# An antibody against a cupin domain protein

The target is a cupin domain protein from Alphaproteobacteria: MFELDMTEGWEPVPDTTGIAQKPLSGNFDEANAQGYRTRCVRVAPGGETDEPFVHAYWEEVFVLEGTLTSKADGTSVTAPAYVIRPPGTPHGPILSEGGCVLIEFQYFSDRSLGMREHLDHMALGESGGAN

The starting antibody, with residues prefixed H: (heavy) or L: (light) and numbered sequentially along each chain: VH: EVQLQQSGAELVKPGASVKLSCTSSGFTSTNSYIQWVKQRPEEGLEWIGRIVLDTGRTKYDPKFQGKATITVDTSSNTAYLQLNSLTSEDTALYYCTRNDFIYSPFPDYWGQGTLVTVSA VL: DIQMTQSPASLSASVGETVTITCRASGNIDIMLSWFQQKQGKSPQLLVYSAFYLADGVPSRFSGSGSGTQYSLKINSLQPEDFGTYYCQHARYTPRTFGGGTKLEIK

In silico complex, binder last:
């Protein structure tokens, strides 16, 4: 176990404004759809992304400090907060006017295949249901 | 009703410039982006670039750097594509597309297209 | 830049047949891929987003699949209205390149 160093080791997140990351653990192989990553993310005041994003992995987010806003609909969550993003679900862009600190857990799982089928059902608005 | 209305066909001479427009209506969010796509006769679709409506930030395919300039007037919900130094290779149908951030990062709305013809 | 290689370039099929169109990316695009249908004289229309999900109003005989660099669009039990040209596009990076298209014609 270790205490987090919140002063050094930050790397910019590409194609973002004011967003930096610090990997904590894991071995994340996006090219082969394998593994997991836990990272700390810091969003400076006014930090943002420009475009929505979608990916094949699960993403769980704990908001430790501050407020995270979805630019898509203006909804916000303020620390302490929890967000989960299933595979294939578009999300973002994000904004944090006051800044925030997040812990993100990103992973590939066999459940992602089952969740895709479930999301397909919901996204199509399947009308053949006899409930 | 969501719509993308594009400006009318253009007949222009080589070496001239042209400015095409794309006006959005019916969208509930201004936090999206407009993309421009070129389609020459008997050829496929080419992505030109996009502009983020709330920040004005642009990205272009390198092939169109210097050829194309994308701008937006947020007060009129209108994006523009300016094409410079026109040649016969610029004769094409030009589409604008828009996504609503609520639904997808992928373009789910397309304008009707604007035909640009470059002829002496 | 990611190059999208779409195959086949053209395809002839009969009503009722099942066809598959493929799209290969030169690098990982992580399911940030869409499929479009363009009928003659019309604007393209979104069929599939996030590699798997059907856009509103798209019949369930269409399905998307794939991951990484390899993606497919499958059309079961072709109907007369399915003939036209199909394009894939990635959205992982800029430029957001399209595949070369697949013209689907009546046999």
């Amino acid at each position: 176990m270790f205490e987090l160093d919140m002063t050094e080791g930050w790397e910019p997140v590409p194609d973002t404004t004011g967003i930096a990351q610090k990997p904590l653990s894991g071995n994340f192989d996006e090219a082969n759809a394998q593994g997991y990553r836990t990272r700390c993310v810091r969003v400076a005041p006014g930090g943002e992304t420009d475009e929505p994003f979608v990916h094949a992995y699960w993403e769980e987010v704990f908001v430790l400090e501050g407020t995270l806003t979805s630019k898509a609909d203006g909804t916000s969550v303020t620390a302490p907060a929890y967000v989960i993003r299933p595979p294939g679900t578009p999300h973002g862009p994000i904004l944090s006017e006051g800044g925030c600190v997040l812990i993100e857990f990103q992973y590939f799982s066999d459940r992602s295949l089952g969740m895709r089928e479930h999301l397909d059902h919901m996204a199509l608005g399947e009308s053949g249901g006899a409930n | 009703e969501v719509q993308l209305q594009q400006s009318g066909a253009e007949l222009v001479k080589p070496g001239a410039s042209v400015k095409l427009s794309c006006t959005s209506s019916g969208f509930t969010s201004t936090n999206s982006y407009i993309q421009w796509v070129k389609q020459r006769p008997e050829e496929g679709l080419e992505w030109i670039g996009r502009i983020v409506l709330d920040t004005g930030r642009t990205k272009y395919d390198p092939k169109f750097q210097g050829k194309a300039t994308i701008t937006v007037d947020t007060s009129s919900n209108t994006a523009y594509l300016q094409l410079n130094s026109l040649t016969s290779e610029d004769t094409a149908l030009y589409y604008c597309t828009r996504n609503d951030f609520i639904y997808s990062p992928f373009p789910d709305y397309w304008g009707q297209g604007t035909l640009v013809t470059v002829s002496a | 830049d990611i190059q999208m290689t779409q195959s086949p370039a053209s395809l002839s099929a009969s009503v009722g047949e099942t066809v598959t169109i493929t799209c290969r990316a030169s690098g990982n695009i992580d399911i940030m891929l869409s499929w479009f249908q363009q009928k003659q004289g019309k604007s393209p229309q979104l069929l599939v987003y996030s590699a798997f999900y059907l856009a509103d109003g798209v019949p369930s005989r269409f399905s998307g699949s794939g991951s990484g660099t390899q993606y497919s669009l499958k059309i079961n039990s072709l109907q007369p209205e399915d003939f036209g040209t199909y394009y894939c596009q990635h959205a992982r990076y800029t430029p957001r390149t399209f595949g070369g298209g697949t013209k689907l014609e009546i046999k």

All structures and changes in binding here come from computation, not experiment.

## CDR-L3 and CDR-H3

Q: What happens to binding in the L:T94F variant?

A: It is predicted to go up. L:Thr94 has no stable partner, whereas the longer phenylalanine just reaches target Glu51. Elsewhere, H:Arg57 gains a hydrogen bond to target Thr17 and H:Phe106 leaves target Val54, so the benefit may be partly indirect. This variant becomes the parent, the design on which the next step builds.

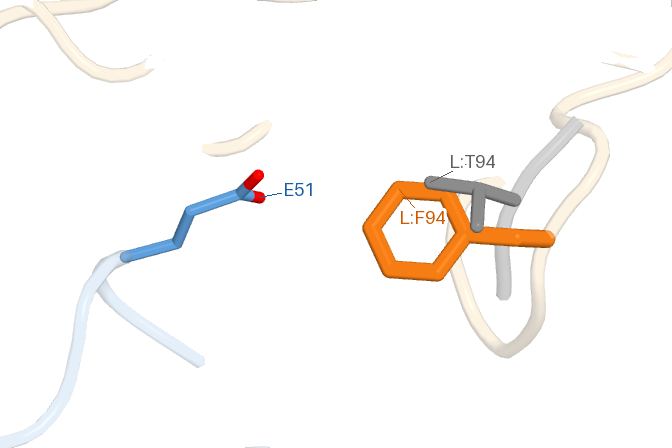
L:T94F beside target Glu51, with the old side chain gray, the new one orange and the target blue. Dashes in these pictures mark polar contacts in a single prediction; only those that persist from model to model count as bonds in the text.

Q: Gain, loss or no change from H:I102S?

A: A predicted gain, and we keep it. H:Ile102 only grazes target Pro90, and serine makes no lasting contact. A small polar group may suit a spot where a greasy one finds little to cover. Meanwhile, L:Ile31 and L:Ser50 settle against target Val54 and L:Tyr53 hydrogen-bonds to the backbone of target Gly88, although H:Ser104 leaves target Pro52.

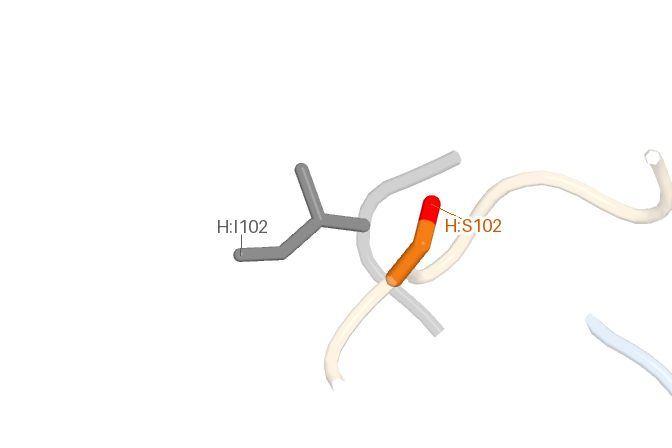
H:I102S, with no target residue near enough to draw.

Q: Does binding go down after H:F101Y?

A: Yes, the prediction falls, and the parent stays. H:Phe101 has no steady partner, and tyrosine merely brushes target Ala72 and Gly92. Target Val54 trades L:Ile31 and L:Ser50 for H:Pro105 and H:Phe106, while L:Asp30 loses target His55. The lost light-chain packing may outweigh what is added.

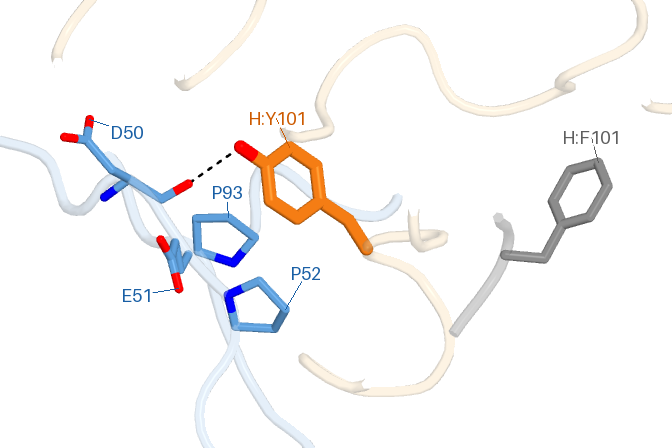
H:F101Y near target Asp50, Glu51, Pro52 and Pro93, with the parent laid onto the new pose.

## Around target Glu51 and Gly88

Q: What happens when H:Y33F, H:R50N and H:P105H come together?

A: Predicted binding drops sharply, so we keep the parent. There, H:Tyr33 rests on target Glu51, H:Arg50 forms salt bridges with target Asp50 and Glu51, and H:Pro105 skims target Glu51 and Pro52. The variant cannot be placed reliably. Removing a positive charge beside two acids is a plausible cause, but this step does not separate the replacements.

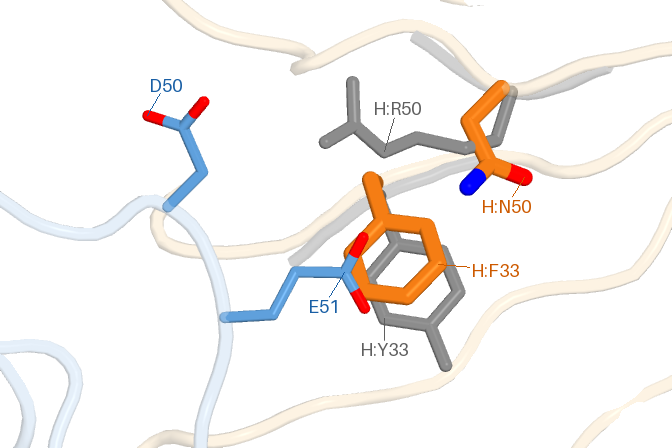
H:Y33F and H:R50N near target Asp50 and Glu51, with the variant laid onto the parent's pose.

Q: Gain, loss or no change from L:Y53F, L:R92L and L:F94M?

A: A large predicted loss, and none is kept. Without its hydroxyl, L:Phe53 gives up the hydrogen bond to target Gly88, lying instead against that residue and target Met115, Arg116 and Leu119. L:Leu92 meets target Phe53, as the arginine does. L:Phe94 rests on target Asp15 in this parent, whereas methionine only grazes target Glu51. The whole antibody shifts, and no single replacement can take the blame.

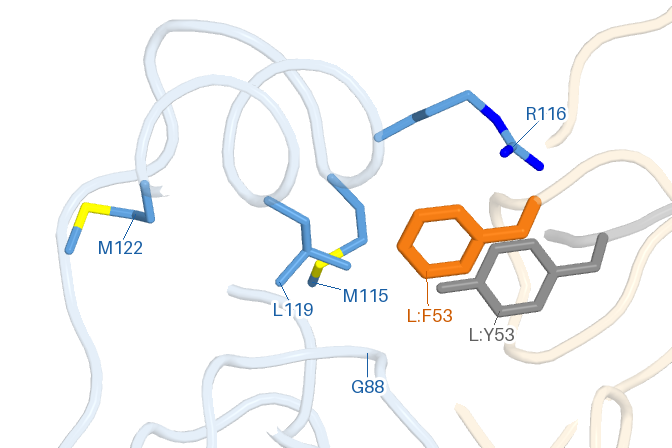
L:Y53F among target Gly88, Met115, Arg116, Leu119 and Met122.

## The target's prolines and CDR-L1

Q: Does binding fall with H:F101Y, H:F106W and L:I31L?

A: No, it is predicted to rise, and all three carry forward. Neither phenylalanine has a stable contact, but H:Tyr101 now lies against target Pro52 and Pro93, and H:Trp106 against target Pro52 and Pro90. Aromatic faces generally pair well with proline rings. L:Leu31 retains target His55 and Ala56 but lets go of Val54. Since H:F101Y alone is unfavorable, its value seems to depend on its companions.

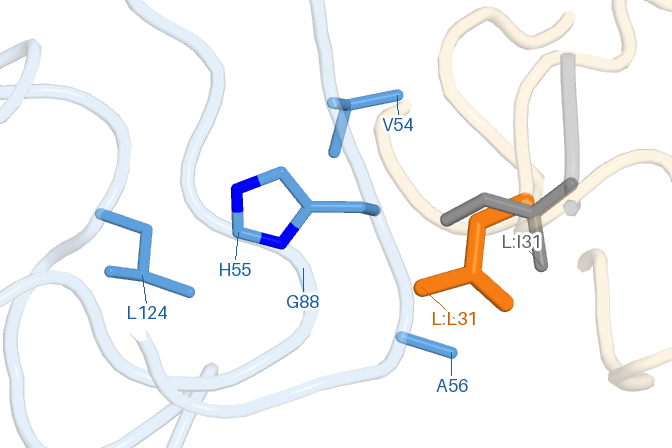
L:I31L beside target Val54, His55, Ala56, Gly88 and Leu124.

Q: What does L:L31P do to binding?

A: It likely lowers it in the model, so leucine stays. Proline keeps target His55 and Ala56 and adds Val54, and L:Asp30 even gains a salt bridge to target Arg111. However, L:Asp30 leaves target His55, and L:Tyr53 loses its hydrogen bond to target Gly88. Proline's constrained backbone may rearrange the loop at a cost the new contacts cannot repay.

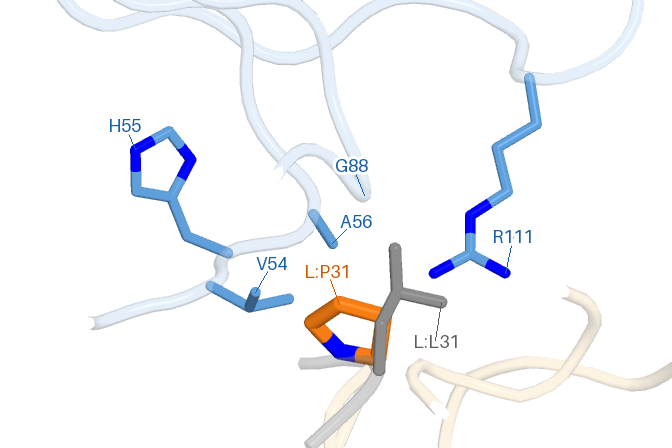
L:L31P with target Val54, His55, Ala56, Gly88 and Arg111.

Q: Is H:Y101G a gain, a loss or neither?

A: A large computed loss, so tyrosine remains. Glycine has no side chain to cover target Pro52 and Pro93. The antibody shifts, and H:Trp106 also loses target Pro52, although H:Ser104 and H:Pro105 move onto it. This suggests that the ring helps hold the parent's loop in place.

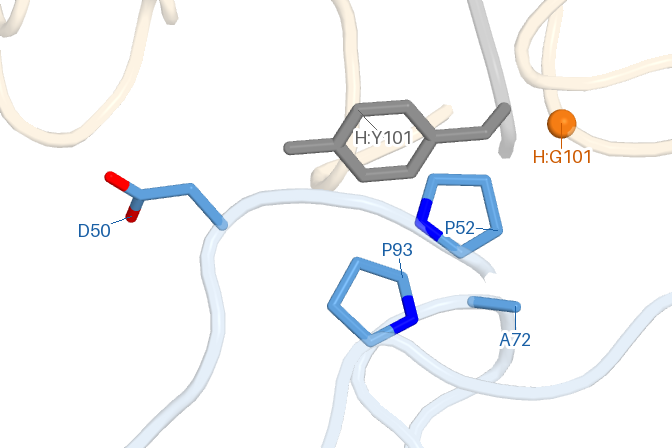
H:Y101G near target Asp50, Pro52, Ala72 and Pro93.

## CDR-H2 and other contact loops

Q: Does binding weaken after H:K59Y, H:S104H and L:D30W?

A: Yes, the predicted fall is steep, and the parent stands. H:Ser104 has no regular contact, but H:Lys59 pairs with target Asp15, and L:Asp30 touches target His55 and hydrogen-bonds to the backbone of target Ala56. No trustworthy arrangement emerges for the variant. The missing salt bridge and the bulky tryptophan are both suspects.

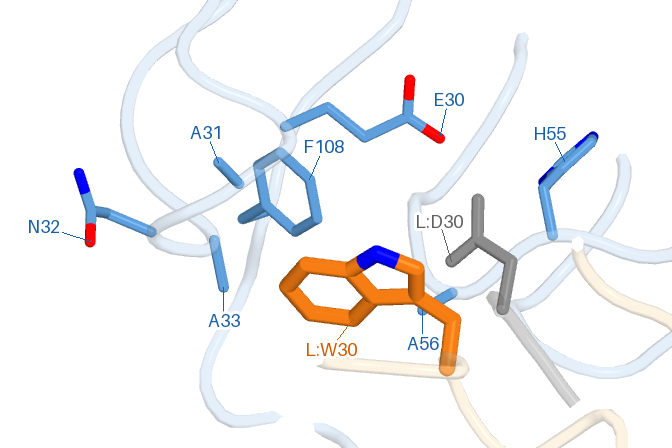
L:D30W near target Glu30, Ala31, His55, Ala56 and Phe108.

Q: What becomes of binding with H:D54W, H:R57K and H:Y101M?

A: It is expected to fall a long way, and we discard the set. In the parent, H:Asp54 pairs with target Lys71, H:Arg57 reaches target Thr17, Glu48 and Asp50, and H:Tyr101 covers target Pro52 and Pro93. The variant's position is too uncertain to read contacts from. It lacks an acid, arginine's forked tip and the tyrosine ring, any of which could matter.

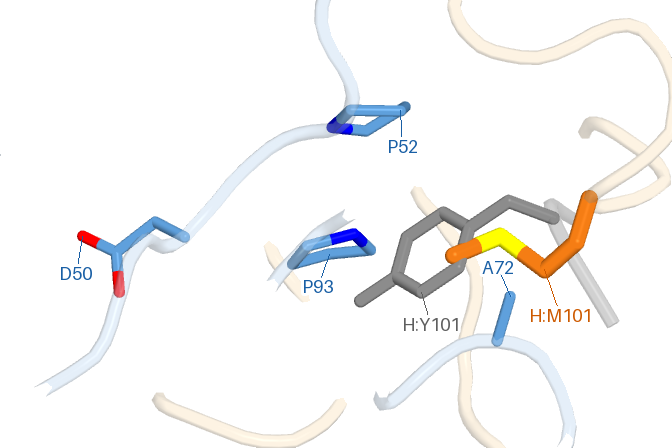
H:Y101M beside target Asp50, Pro52, Ala72 and Pro93.

## The light-chain loops and CDR-H3

Q: Gain, loss or no change from L:Y53T?

A: Essentially no predicted change, so the parent stays. Threonine gives up both the hydrogen bond to target Gly88 and the contact with target Pro90, while H:Thr55 gains a hydrogen bond to target Asp50. Either that compensates, or the tyrosine contributes less than its contacts suggest.

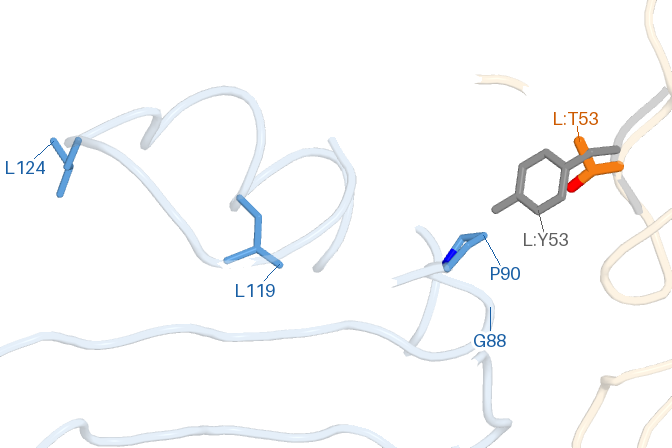
L:Y53T with target Gly88, Pro90, Leu119 and Leu124.

Q: Does binding go down after L:D30I?

A: Yes, modelled binding drops heavily, and aspartate stays. L:Asp30 sits near the like charge of target Glu30, so removing it might look attractive. Yet isoleucine's side chain cannot hydrogen-bond to the backbone of target Ala56, and the variant finds no dependable placement. The site appears to need a polar group.

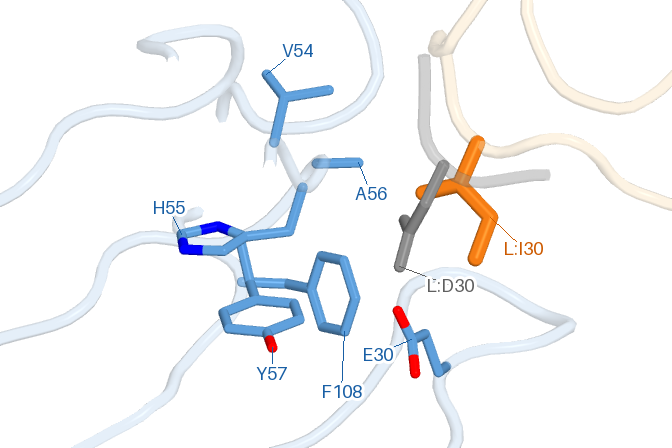
L:D30I among target Glu30, Val54, His55, Ala56 and Tyr57.

Q: What happens to binding in the L:R96K variant?

A: It is predicted to go up, and lysine joins the parent. Both side chains form a salt bridge with target Glu51. Lysine's smaller charged tip may fit more easily, but the contacts do not explain the difference.

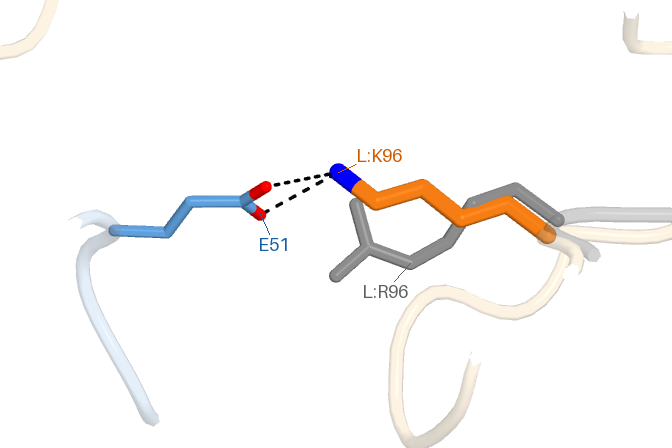
L:R96K beside target Glu51.

Q: Do H:Y101M, H:S102L and L:N28G bring a gain, a loss or no change?

A: A predicted loss, so none carries forward. H:Met101 holds target Pro52 but not Pro93, while H:Leu102 presses on target Ala72, which serine only brushes. L:Asn28 hydrogen-bonds to the backbone of target Glu30 and lies against it and Ala31, whereas glycine hardly reaches Ala31. The added packing, including L:Thr69 on target Ala31, apparently fails to offset these losses.

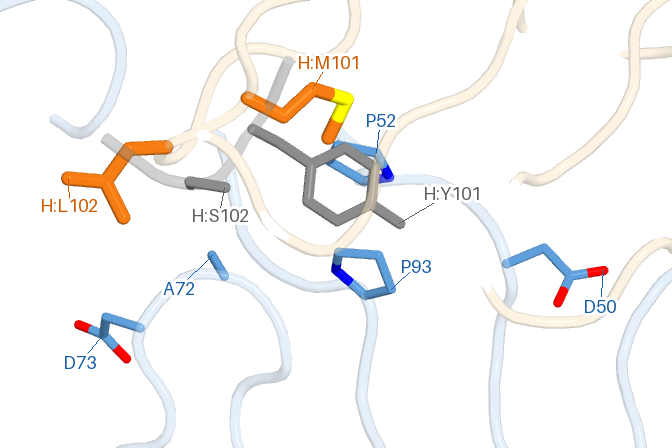
H:Y101M and H:S102L near target Pro52, Ala72, Asp73 and Pro93.

Q: Does L:D30T lower binding?

A: No, it is predicted to stay about level, and the parent is retained. Threonine keeps target His55, drops Tyr57, and hydrogen-bonds to the backbone of target Val54 instead of Ala56. The like charge near target Glu30 disappears, but so do L:Arg92's salt bridge to that residue and L:Asn28's packing on target Ala31. Set beside isoleucine, this suggests that hydrogen bonding matters more here than charge.

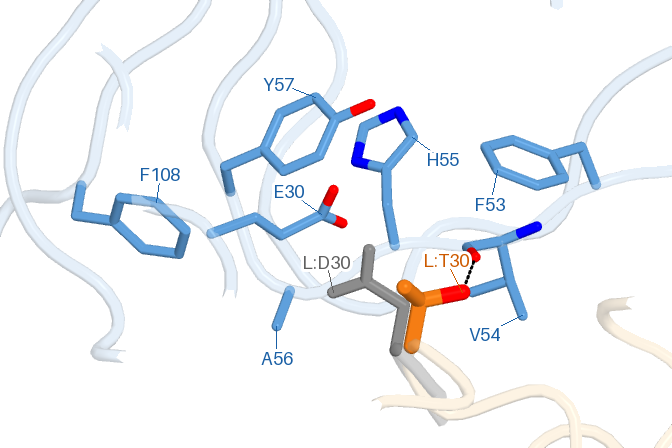
L:D30T among target Glu30, Val54, His55, Ala56 and Tyr57.

## The whole interface

The best design carries H:F101Y, H:I102S, H:F106W, L:I31L, L:T94F and L:R96K. It is predicted to bind far better than the starting antibody, with a confidently modelled interface.

Its sequence is: VH: EVQLQQSGAELVKPGASVKLSCTSSGFTSTNSYIQWVKQRPEEGLEWIGRIVLDTGRTKYDPKFQGKATITVDTSSNTAYLQLNSLTSEDTALYYCTRNDYSYSPWPDYWGQGTLVTVSA VL: DIQMTQSPASLSASVGETVTITCRASGNIDLMLSWFQQKQGKSPQLLVYSAFYLADGVPSRFSGSGSGTQYSLKINSLQPEDFGTYYCQHARYFPKTFGGGTKLEIK

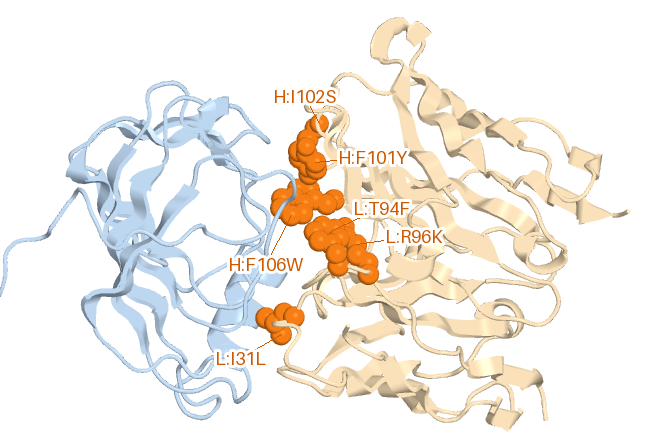
The final complex, with the target pale blue, the antibody pale orange and the replaced side chains as orange spheres.

The predictions favor a binder that meets the target's acids with positive charges: H:Arg50 and L:Lys96 at target Glu51, H:Arg57 at target Glu48 and Asp50, H:Lys59 at target Asp15, and L:Arg92 at target Glu30. H:Asp54 supplies the reverse pairing with target Lys71. Most of these are altered only in groups, so their individual worth is uncertain.

They also favor aromatic rings over target Pro52, Pro90 and Pro93, supplied by H:Tyr101 and H:Trp106, with the small H:Ser102 alongside. On the light chain, they prefer L:Phe94 against target Asp15, and retain the hydrophobic L:Leu31 and L:Met32 along target Phe53 to Ala56. A small hydrogen-bonding residue, L:Asp30 or L:Thr30, suits the backbone of that same stretch, while L:Tyr53 can give way to threonine.

The changes to avoid, by these predictions, are a hydrophobic replacement for L:Asp30, proline in place of L:Leu31, stripping the ring from H:Tyr101, and combinations that remove salt bridges.